Designing a nanobody against a bacterial CoA-binding protein

The site on this bacterial CoA-binding protein mixes oily and aromatic side chains with amides and charged groups, spread over loops and helices. A binder has to cover the nonpolar patches without stripping water from polar groups that it cannot pair. Here the binder is a nanobody, a single antibody domain with three variable loops (CDR1 to CDR3) on a supporting framework. All structures and outcomes below come from computation, not from measurement.

Target sequence: MTTQEILTKYNTIAVFGMSGNPTKAAYEVPEFMMKNGYKIIPINLVEKEILGKEVYHSIMEVPDKIEILDVFRPSQEALDVVKQAIERKKAKGDIDVIWLQLGIYNDEAKELAEQNGIEFVQNKCLKIEYNSQIKD

Starting nanobody: QVQLVQSGGGLVQAGGSLRLSCAASVRISSIDIMGWYRQAPGKQRELVADIQRDGRTFYADSGKGRFTISRDNAKNTVYLQMNRLKPEDTAVYYCHAVTLGGGLHDAWGQGTQVTVSS

Structure prediction before any mutation:
Amino acid sequence: MTTQEILTKYNTIAVFGMSGNPTKAAYEVPEFMMKNGYKIIPINLVEKEILGKEVYHSIMEVPDKIEILDVFRPSQEALDVVKQAIERKKAKGDIDVIWLQLGIYNDEAKELAEQNGIEFVQNKCLKIEYNSQIKD
Amino acid sequence: QVQLVQSGGGLVQAGGSLRLSCAASVRISSIDIMGWYRQAPGKQRELVADIQRDGRTFYADSGKGRFTISRDNAKNTVYLQMNRLKPEDTAVYYCHAVTLGGGLHDAWGQGTQVTVSS
């Protein structure tokens, strides 16, 4: 699927590695998406609340259906994140897309995700793609 | 804020080479990611290559093995060397810069036409 098709078809975005710091891209990008009608679910190990939303501490703990798993973690962690996403997909039947943000890419993670029926986007910013493919 | 000035496009025969240049108005050591996108008529803008502050590079499949991105911090310039050009490489090429510290900010160059004739 293209990024335009993904952002048109799906609405619920769980953000793995979301930041509570307003000066970080991992805060700003999800905030932008939320203001543009997407449902944002923060996942962060230590934060209690981000953008007035309850923060979950693992992918598996998220009670809502996850359509897009958005990843703000270093490239070397991406394979482990994909493994956690596959575990959740097997258990709950969700996660249609894994999206690695701009500057984050891992071809081994891409291969594993696609072998398990998960669409995979890497090295792209949700905000930049939304502005270029969706807005107006 | 960040201004990007592109140069180096033009018309070239298939199998030829071009080098695109993108000069930034700020020190490129302060820019987290710089690179190029391209847009052919009737197509969506697509990533071609980028380079991170630490020197890590990413290449889209369309140019992998033929294109090389590099930077010169002294000249505040990022280069895309394009070799073995094909008619399919015909597009407007856009320089892109992203800073992540202090919030996400991005800037686009004005675009440079690359035309590859058979």
């Amino acid at each position: 699927m293209t990024t335009q098709e993904i952002l048109t078809k799906y609405n619920t975005i769980a953000v793995f590695g979301m930041s509570g710091n307003p000066t970080k891209a991992a805060y700003e990008v999800p905030e932008f998406m939320m203001k543009n009608g997407y449902k944002i679910i923060p996942i962060n190990l230590v934060e209690k609340e981000i953008l007035g939303k309850e923060v979950y501490h693992s992918i598996m703990e998220v009670p809502d259906k996850i359509e897009i798993l958005d990843v703000f973690r270093p490239s070397q962690e991406a394979l482990d994140v994909v493994k956690q996403a596959i575990e959740r997909k097997k258990a709950k039947g969700d996660i249609d897309v894994i999206w690695l943000q701009l500057g984050i890419y891992n071809d081994e993670a891409k291969e594993l995700a696609e072998q398990n029926g998960i669409e995979f986007v890497q090295n792209k910013c949700l905000k930049i793609e939304y502005n270029s493919q969706i807005k107006d | 804020q960040v201004q990007l000035v592109q140069s180096g496009g033009g018309l070239v025969q298939a199998g030829g080479s071009l080098r695109l240049s993108c000069a930034a108005s700020v020190r490129i050591s302060s820019i987290d990611i710089m690179g190029w996108y391209r847009q052919a008529p009737g197509k969506q803008r697509e990533l071609v290559a980028d380079i991170q502050r630490d020197g890590r590079t990413f290449y889209a499949d369309s140019g992998k093995g033929r294109f090389t991105i590099s930077r010169d911090n002294a000249k505040n310039t990022v280069y895309l060397q394009m070799n073995r050009l094909k008619p399919e490489d015909t597009a407007v090429y856009y320089c892109h810069a992203v800073t992540l510290g202090g919030g996400l900010h991005d800037a686009w160059g004005q675009g440079t036409q690359v035309t590859v004739s058979s």

Residues are numbered sequentially along each chain, not by an antibody convention. Each design is made from, and compared with, the best one so far, called the working design.

1. Q: What happens when the binder's CDR2 takes two mutations, Asp50 to Ser and Phe58 to Trp? A: The pair is predicted to improve binding. Ser50 keeps the hydrogen bond that Asp made to target Asn123, and Trp58 lies against target Tyr105 and Asn123, as Phe did. In the binder's framework, Leu47 now meets Asn123, and Lys64 forms a salt bridge with target Asp107. A broader ring and a small, neutral hydrogen-bond partner may fit better, but their effects cannot be separated. This becomes the working design.

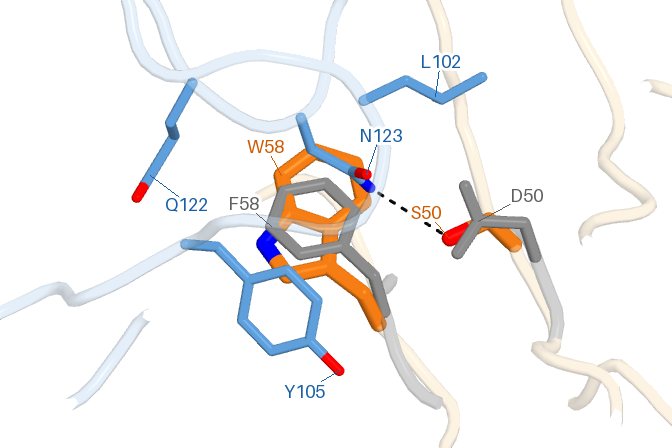
Asp50 to Ser and Phe58 to Trp near target Tyr105 and Asn123, with old side chains in gray, new ones in orange and target residues in blue. Throughout, dashed lines are the polar contacts of just the one model drawn; the description keeps to bonds found in a majority of the models.

2. Q: How does the binder respond to Val98 to Leu in CDR3? A: It ranks lower. Both side chains rest on target Leu102, but target Ile128 loses its contact with binder Asp106 and meets binder Trp108 instead. The extra carbon may nudge the loop out of place. Val98 stays.

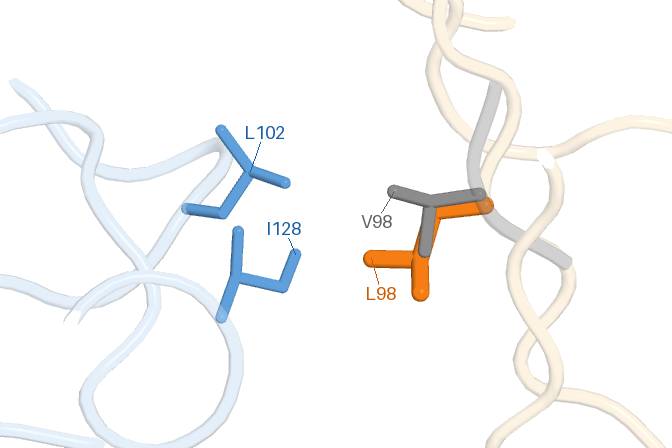
Val98 to Leu, with target Leu102 and Ile128.

3. Q: What does Asp106 to Thr do in the binder's CDR3? A: It is computed to be strongly unfavorable. Asp106 sits against target Ile128, whereas the Thr design cannot be placed reliably on the target. A nonpolar neighbor would seem to suit Thr, so this contact does not explain the result.

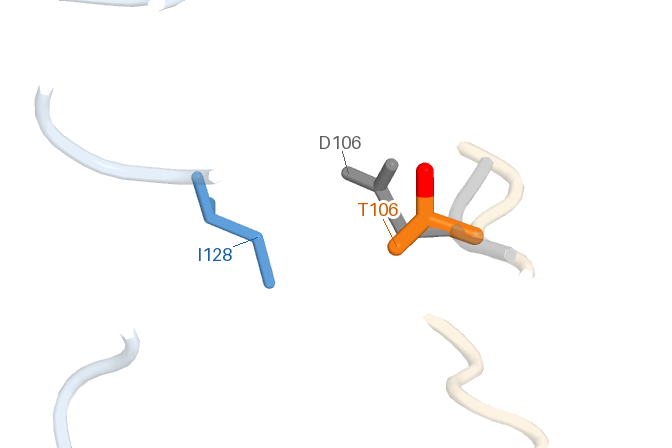
Asp106 to Thr, with target Ile128.

4. Q: And Leu104 to Asp, in the same binder loop? A: This design ranks far worse. The backbone of Leu104 hydrogen-bonds to target Glu28, and with Asp the complex becomes uncertain. Any residue offers that backbone, so the likely problem is swapping an oily side chain for a polar one, here an acid beside another acid.

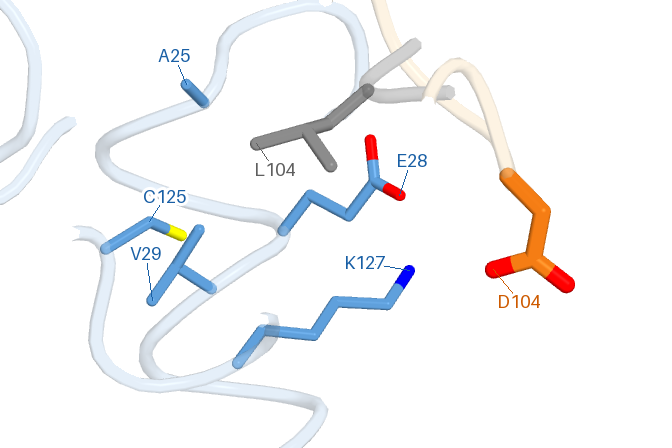
Leu104 to Asp, laid onto the working design's pose, with target Ala25, Glu28 and Val29.

5. Q: How do binder mutations Trp58 to Tyr and Asp106 to Trp fare together? A: They are predicted to impair binding severely. Trp58 covers target Tyr105 and Asn123, and Asp106 meets target Ile128, but no dependable arrangement emerges once both are replaced. Either mutation could be responsible.

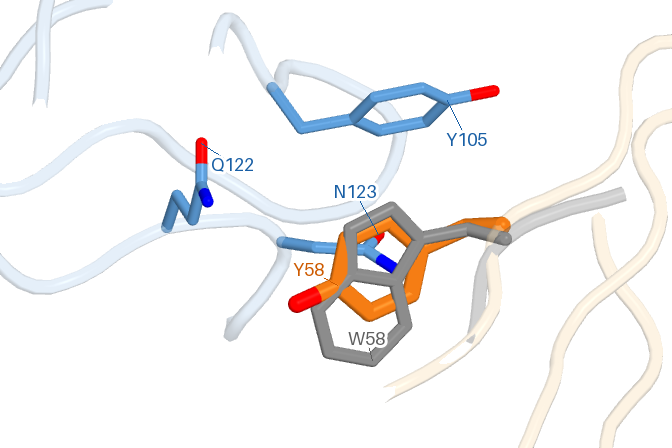
Trp58 to Tyr, with target Tyr105, Gln122 and Asn123.

6. Q: What is the effect of Gly103 to Ala in the binder's CDR3? A: The mutation is computed to be unfavorable. Gly only grazes target Thr23 and Glu28, and Ala grazes Glu28 alone. The methyl group gains no real packing and may restrict a turn that glycine makes easily. The binder keeps Gly103.

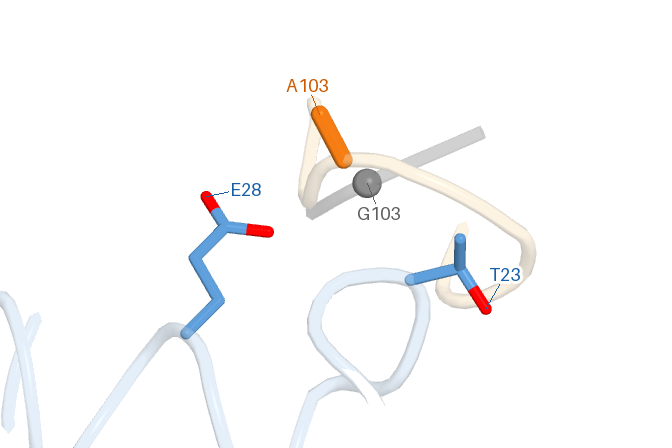
Binder Gly103 to Ala, with target Thr23 and Glu28.

7. Q: What follows from His96 to Arg, at the base of the binder's CDR3? A: The design ranks much lower. His96 leans on target Ile128, while the Arg design has no trustworthy placement. A long, charged side chain is plausibly a poor substitute for a compact ring beside a hydrocarbon.

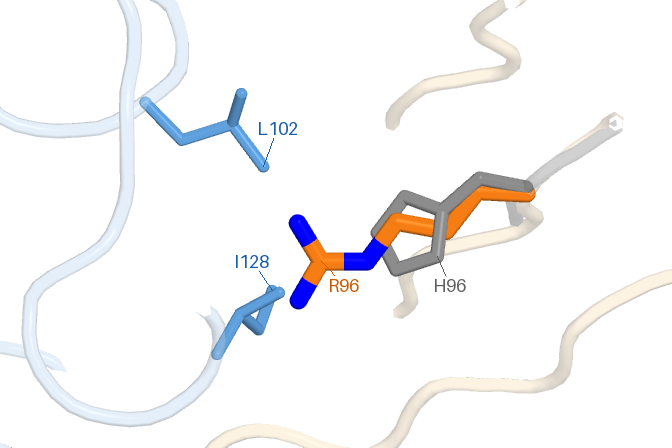
His96 to Arg, laid onto the working design's pose, with target Leu102 and Ile128.

8. Q: How does Val98 to Trp compare at the binder's contact with target Leu102? A: It is predicted to impair binding greatly. Val fits against Leu102, but with Trp the model cannot settle on a complex. Leu costs something here and Trp much more, which suggests that space is limited.

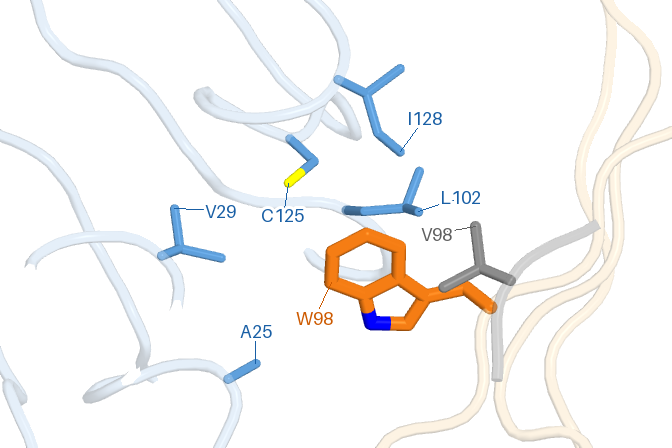
Val98 to Trp, with target Val29, Leu102 and Ile128.

9. Q: What if the binder takes Asp106 to Asn? A: That is computed to be highly unfavorable. Asn has nearly the shape of the Asp that touches target Ile128, yet its design has no convincing position on the target. Thr and Asn both remove the negative charge, so the carboxylate may matter, although the Ile128 contact does not show why.

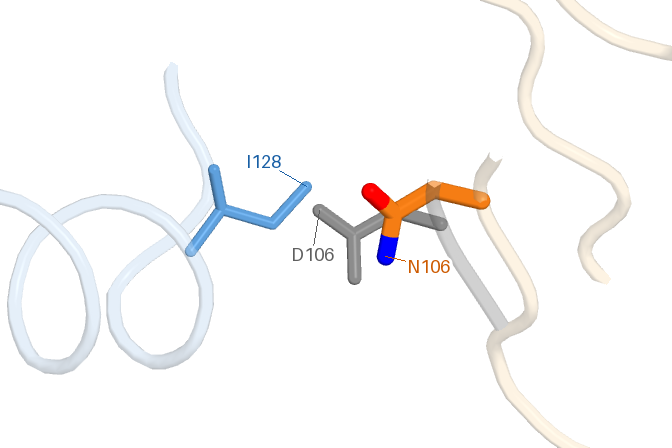
Asp106 to Asn, with target Ile128.

10. Q: What comes of pairing Ile33 to Val in the binder's CDR1 with Asp106 to Glu? A: The pair ranks far lower. Ile33 and Asp106 contact target Leu102 and Ile128 respectively, and the new interface is too uncertain to read. One side chain shortens while the other lengthens and keeps its charge. This design alone cannot say which matters.

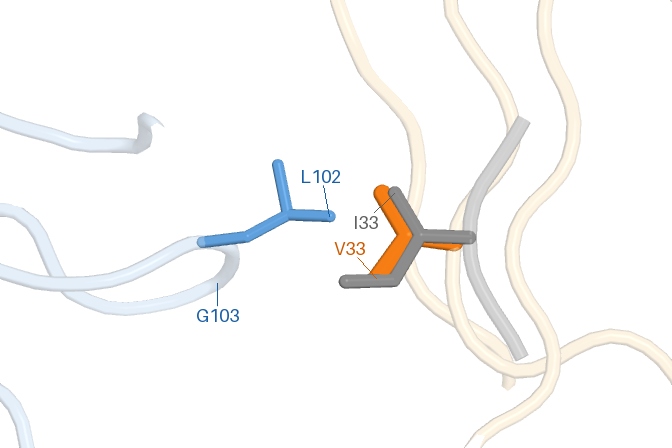
Ile33 to Val, with target Leu102 and Gly103.

11. Q: What does binder Trp58 to Tyr do by itself? A: A large impairment of binding is predicted. Trp spreads across target Tyr105 and Asn123, whereas Tyr leaves the docking in doubt. Phe makes these contacts in the starting design, so Tyr's hydroxyl may be a problem along with its smaller ring. This mutation could account for design 5, leaving the effect of Trp106 unknown.

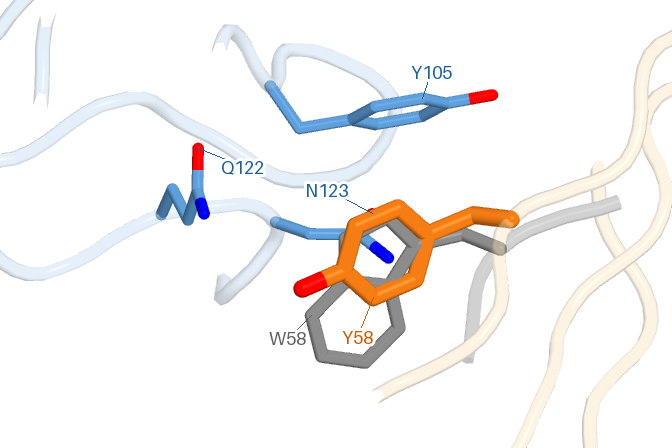
Trp58 to Tyr on its own, with target Tyr105, Gln122 and Asn123.

12. Q: How does the binder fare with Trp58 to Asp plus Gly103 to Asp? A: It ranks much worse, and no reliable complex is found. One mutation removes the ring from target Tyr105 and Asn123. The other puts an acid where glycine brushes target Thr23 and Glu28. Lost packing and charge repulsion are both plausible, but neither is isolated.

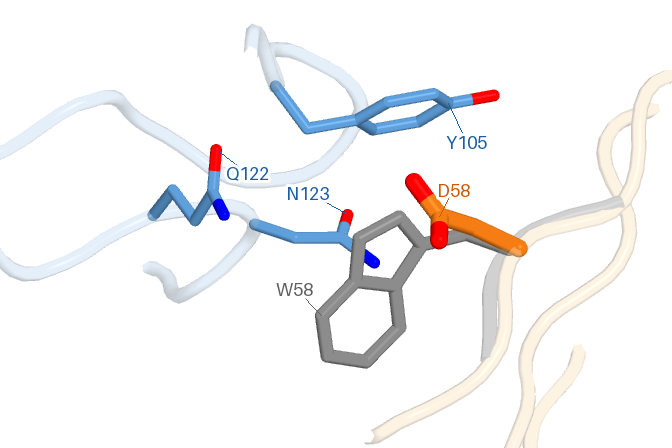
Trp58 to Asp, laid onto the working design's pose, with target Tyr105, Gln122 and Asn123.

13. Q: What about Leu104 to His in the binder's CDR3? A: This is computed to be very unfavorable. Leu104's backbone bond to target Glu28 gives way to an ill-defined interface. His is usually neutral, so repulsion between acids cannot be the whole story at this position. Its polar ring may sit poorly near target Ala25 and Val29.

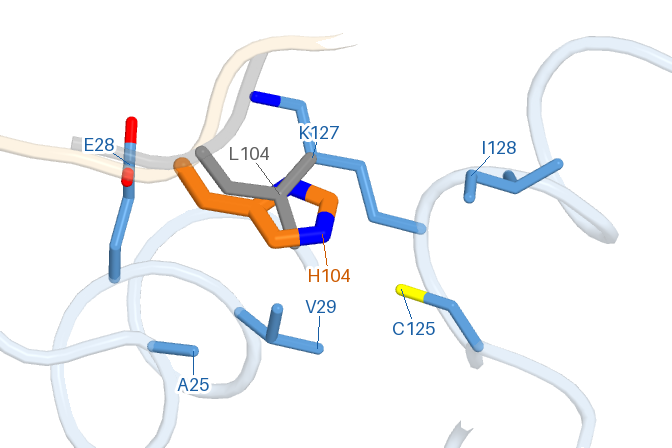
Leu104 to His, with target Ala25, Glu28, Val29 and Ile128.

14. Q: And binder Leu104 to Arg, beside target Glu28? A: It too is predicted to impair binding heavily. Arg could in principle add a salt bridge to the backbone bond that Leu makes with Glu28, but no credible complex appears. With acidic, neutral polar and basic replacements all far behind, the position seems to prefer hydrocarbon.

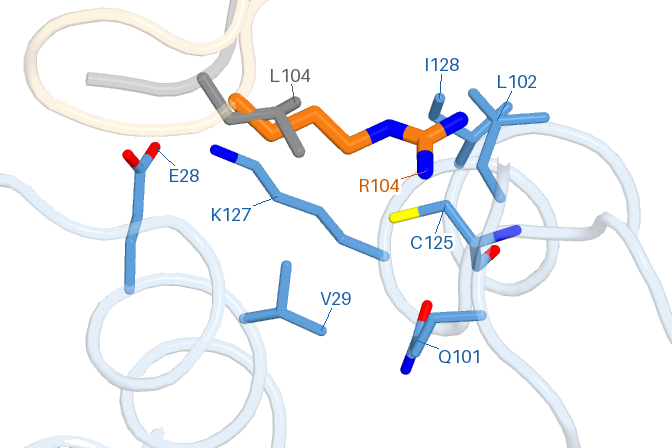
Leu104 to Arg, laid onto the working design's pose, with target Glu28, Val29, Lys127 and Ile128.

15. Q: What happens with Gln52 to Phe in the binder's CDR2? A: The design ranks higher. Gln only skims target Gly103 and Tyr105, whereas Phe packs against both, and binder Leu104 gains a contact with target Ile128. Glycine leaves its backbone exposed, so a flat ring can probably lie close to it while also meeting the tyrosine. Phe52 joins the working design.

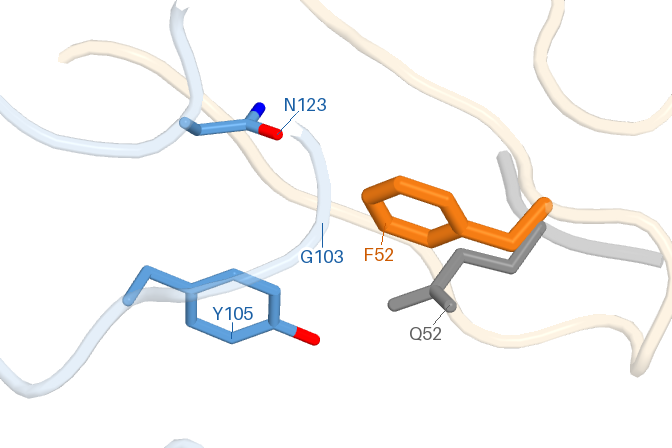
Gln52 to Phe, with target Gly103, Tyr105 and Asn123.

16. Q: What does binder Ile33 to Val do as a single mutation? A: It is computed to be favorable. Val keeps Ile's contact with target Leu102, and binder Leu47 now also reaches target Lys124. Losing one carbon may let the surfaces settle closer. This points to Glu106 as the trouble in design 10, although that design lacked Phe52. Val33 is carried forward.

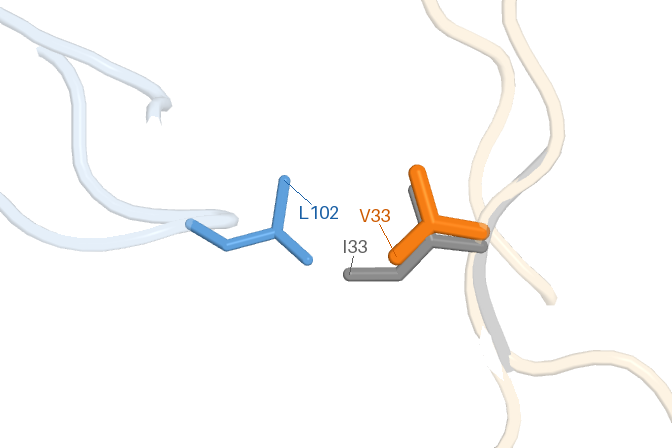
Ile33 to Val on its own, with target Leu102.

17. Q: How does Leu104 to Ile compare in the binder's CDR3? A: It ranks about the same. Ile retains the backbone bond to target Glu28 and the contact with target Ile128, and adds packing on Glu28. Meanwhile, the backbone of binder Arg45 loses its hydrogen bond to target Gln133. The tie fits a preference for hydrocarbon of this size, and Leu104 stays.

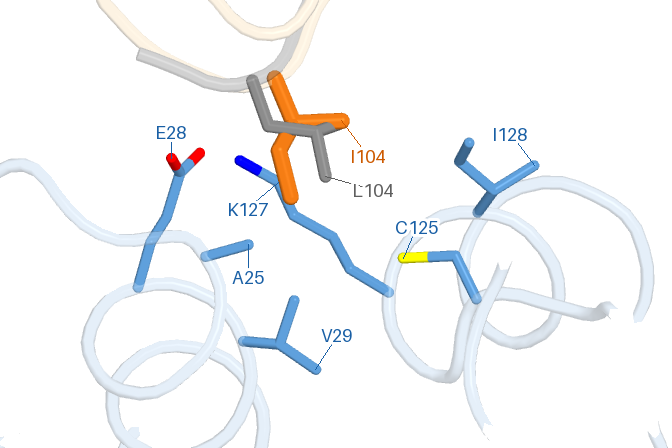
Leu104 to Ile, with target Ala25, Glu28, Val29 and Ile128.

Design 16 is the best overall. It carries Ile33 to Val, Asp50 to Ser, Gln52 to Phe and Phe58 to Trp, ranks far better than the start, and has a confidently predicted interface.

Final nanobody: QVQLVQSGGGLVQAGGSLRLSCAASVRISSIDVMGWYRQAPGKQRELVASIFRDGRTWYADSGKGRFTISRDNAKNTVYLQMNRLKPEDTAVYYCHAVTLGGGLHDAWGQGTQVTVSS

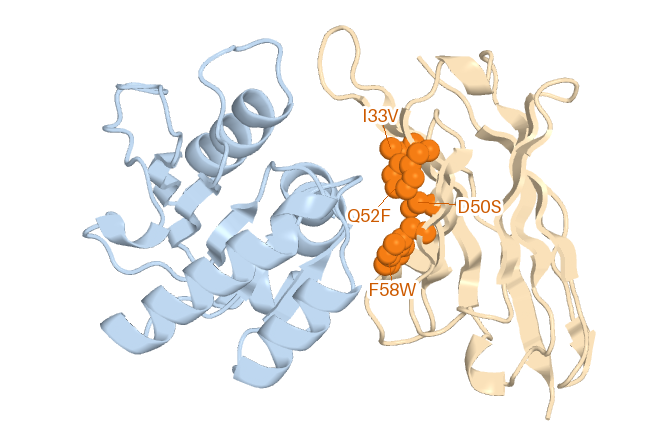
The final complex, with the target in pale blue, the binder in pale orange and the side chains that differ from the start as orange spheres.

Against this target, the predictions favor aromatic rings from the binder's CDR2: Phe52 over target Gly103 and Tyr105, and Trp58 over Tyr105 and Asn123, with Ser50 hydrogen-bonding to Asn123. At target Leu102 they favor small, branched side chains, Val33 and Val98. Target Ile128 is covered by binder His96, Val98, Leu104 and Asp106, with Leu or Ile acceptable at 104. The framework contributes modelled contacts too, though these positions are never mutated: Lys64 with target Asp107, Leu47 with Asn123 and Lys124, and Gln44 and Arg45 with Gln133.

In the binder, the predictions argue against extra bulk at 98, polar or charged side chains at 104, Tyr at 58, Arg at 96 and Ala at 103. They also favor leaving Asp106 alone, since every design that replaces it ranks far lower.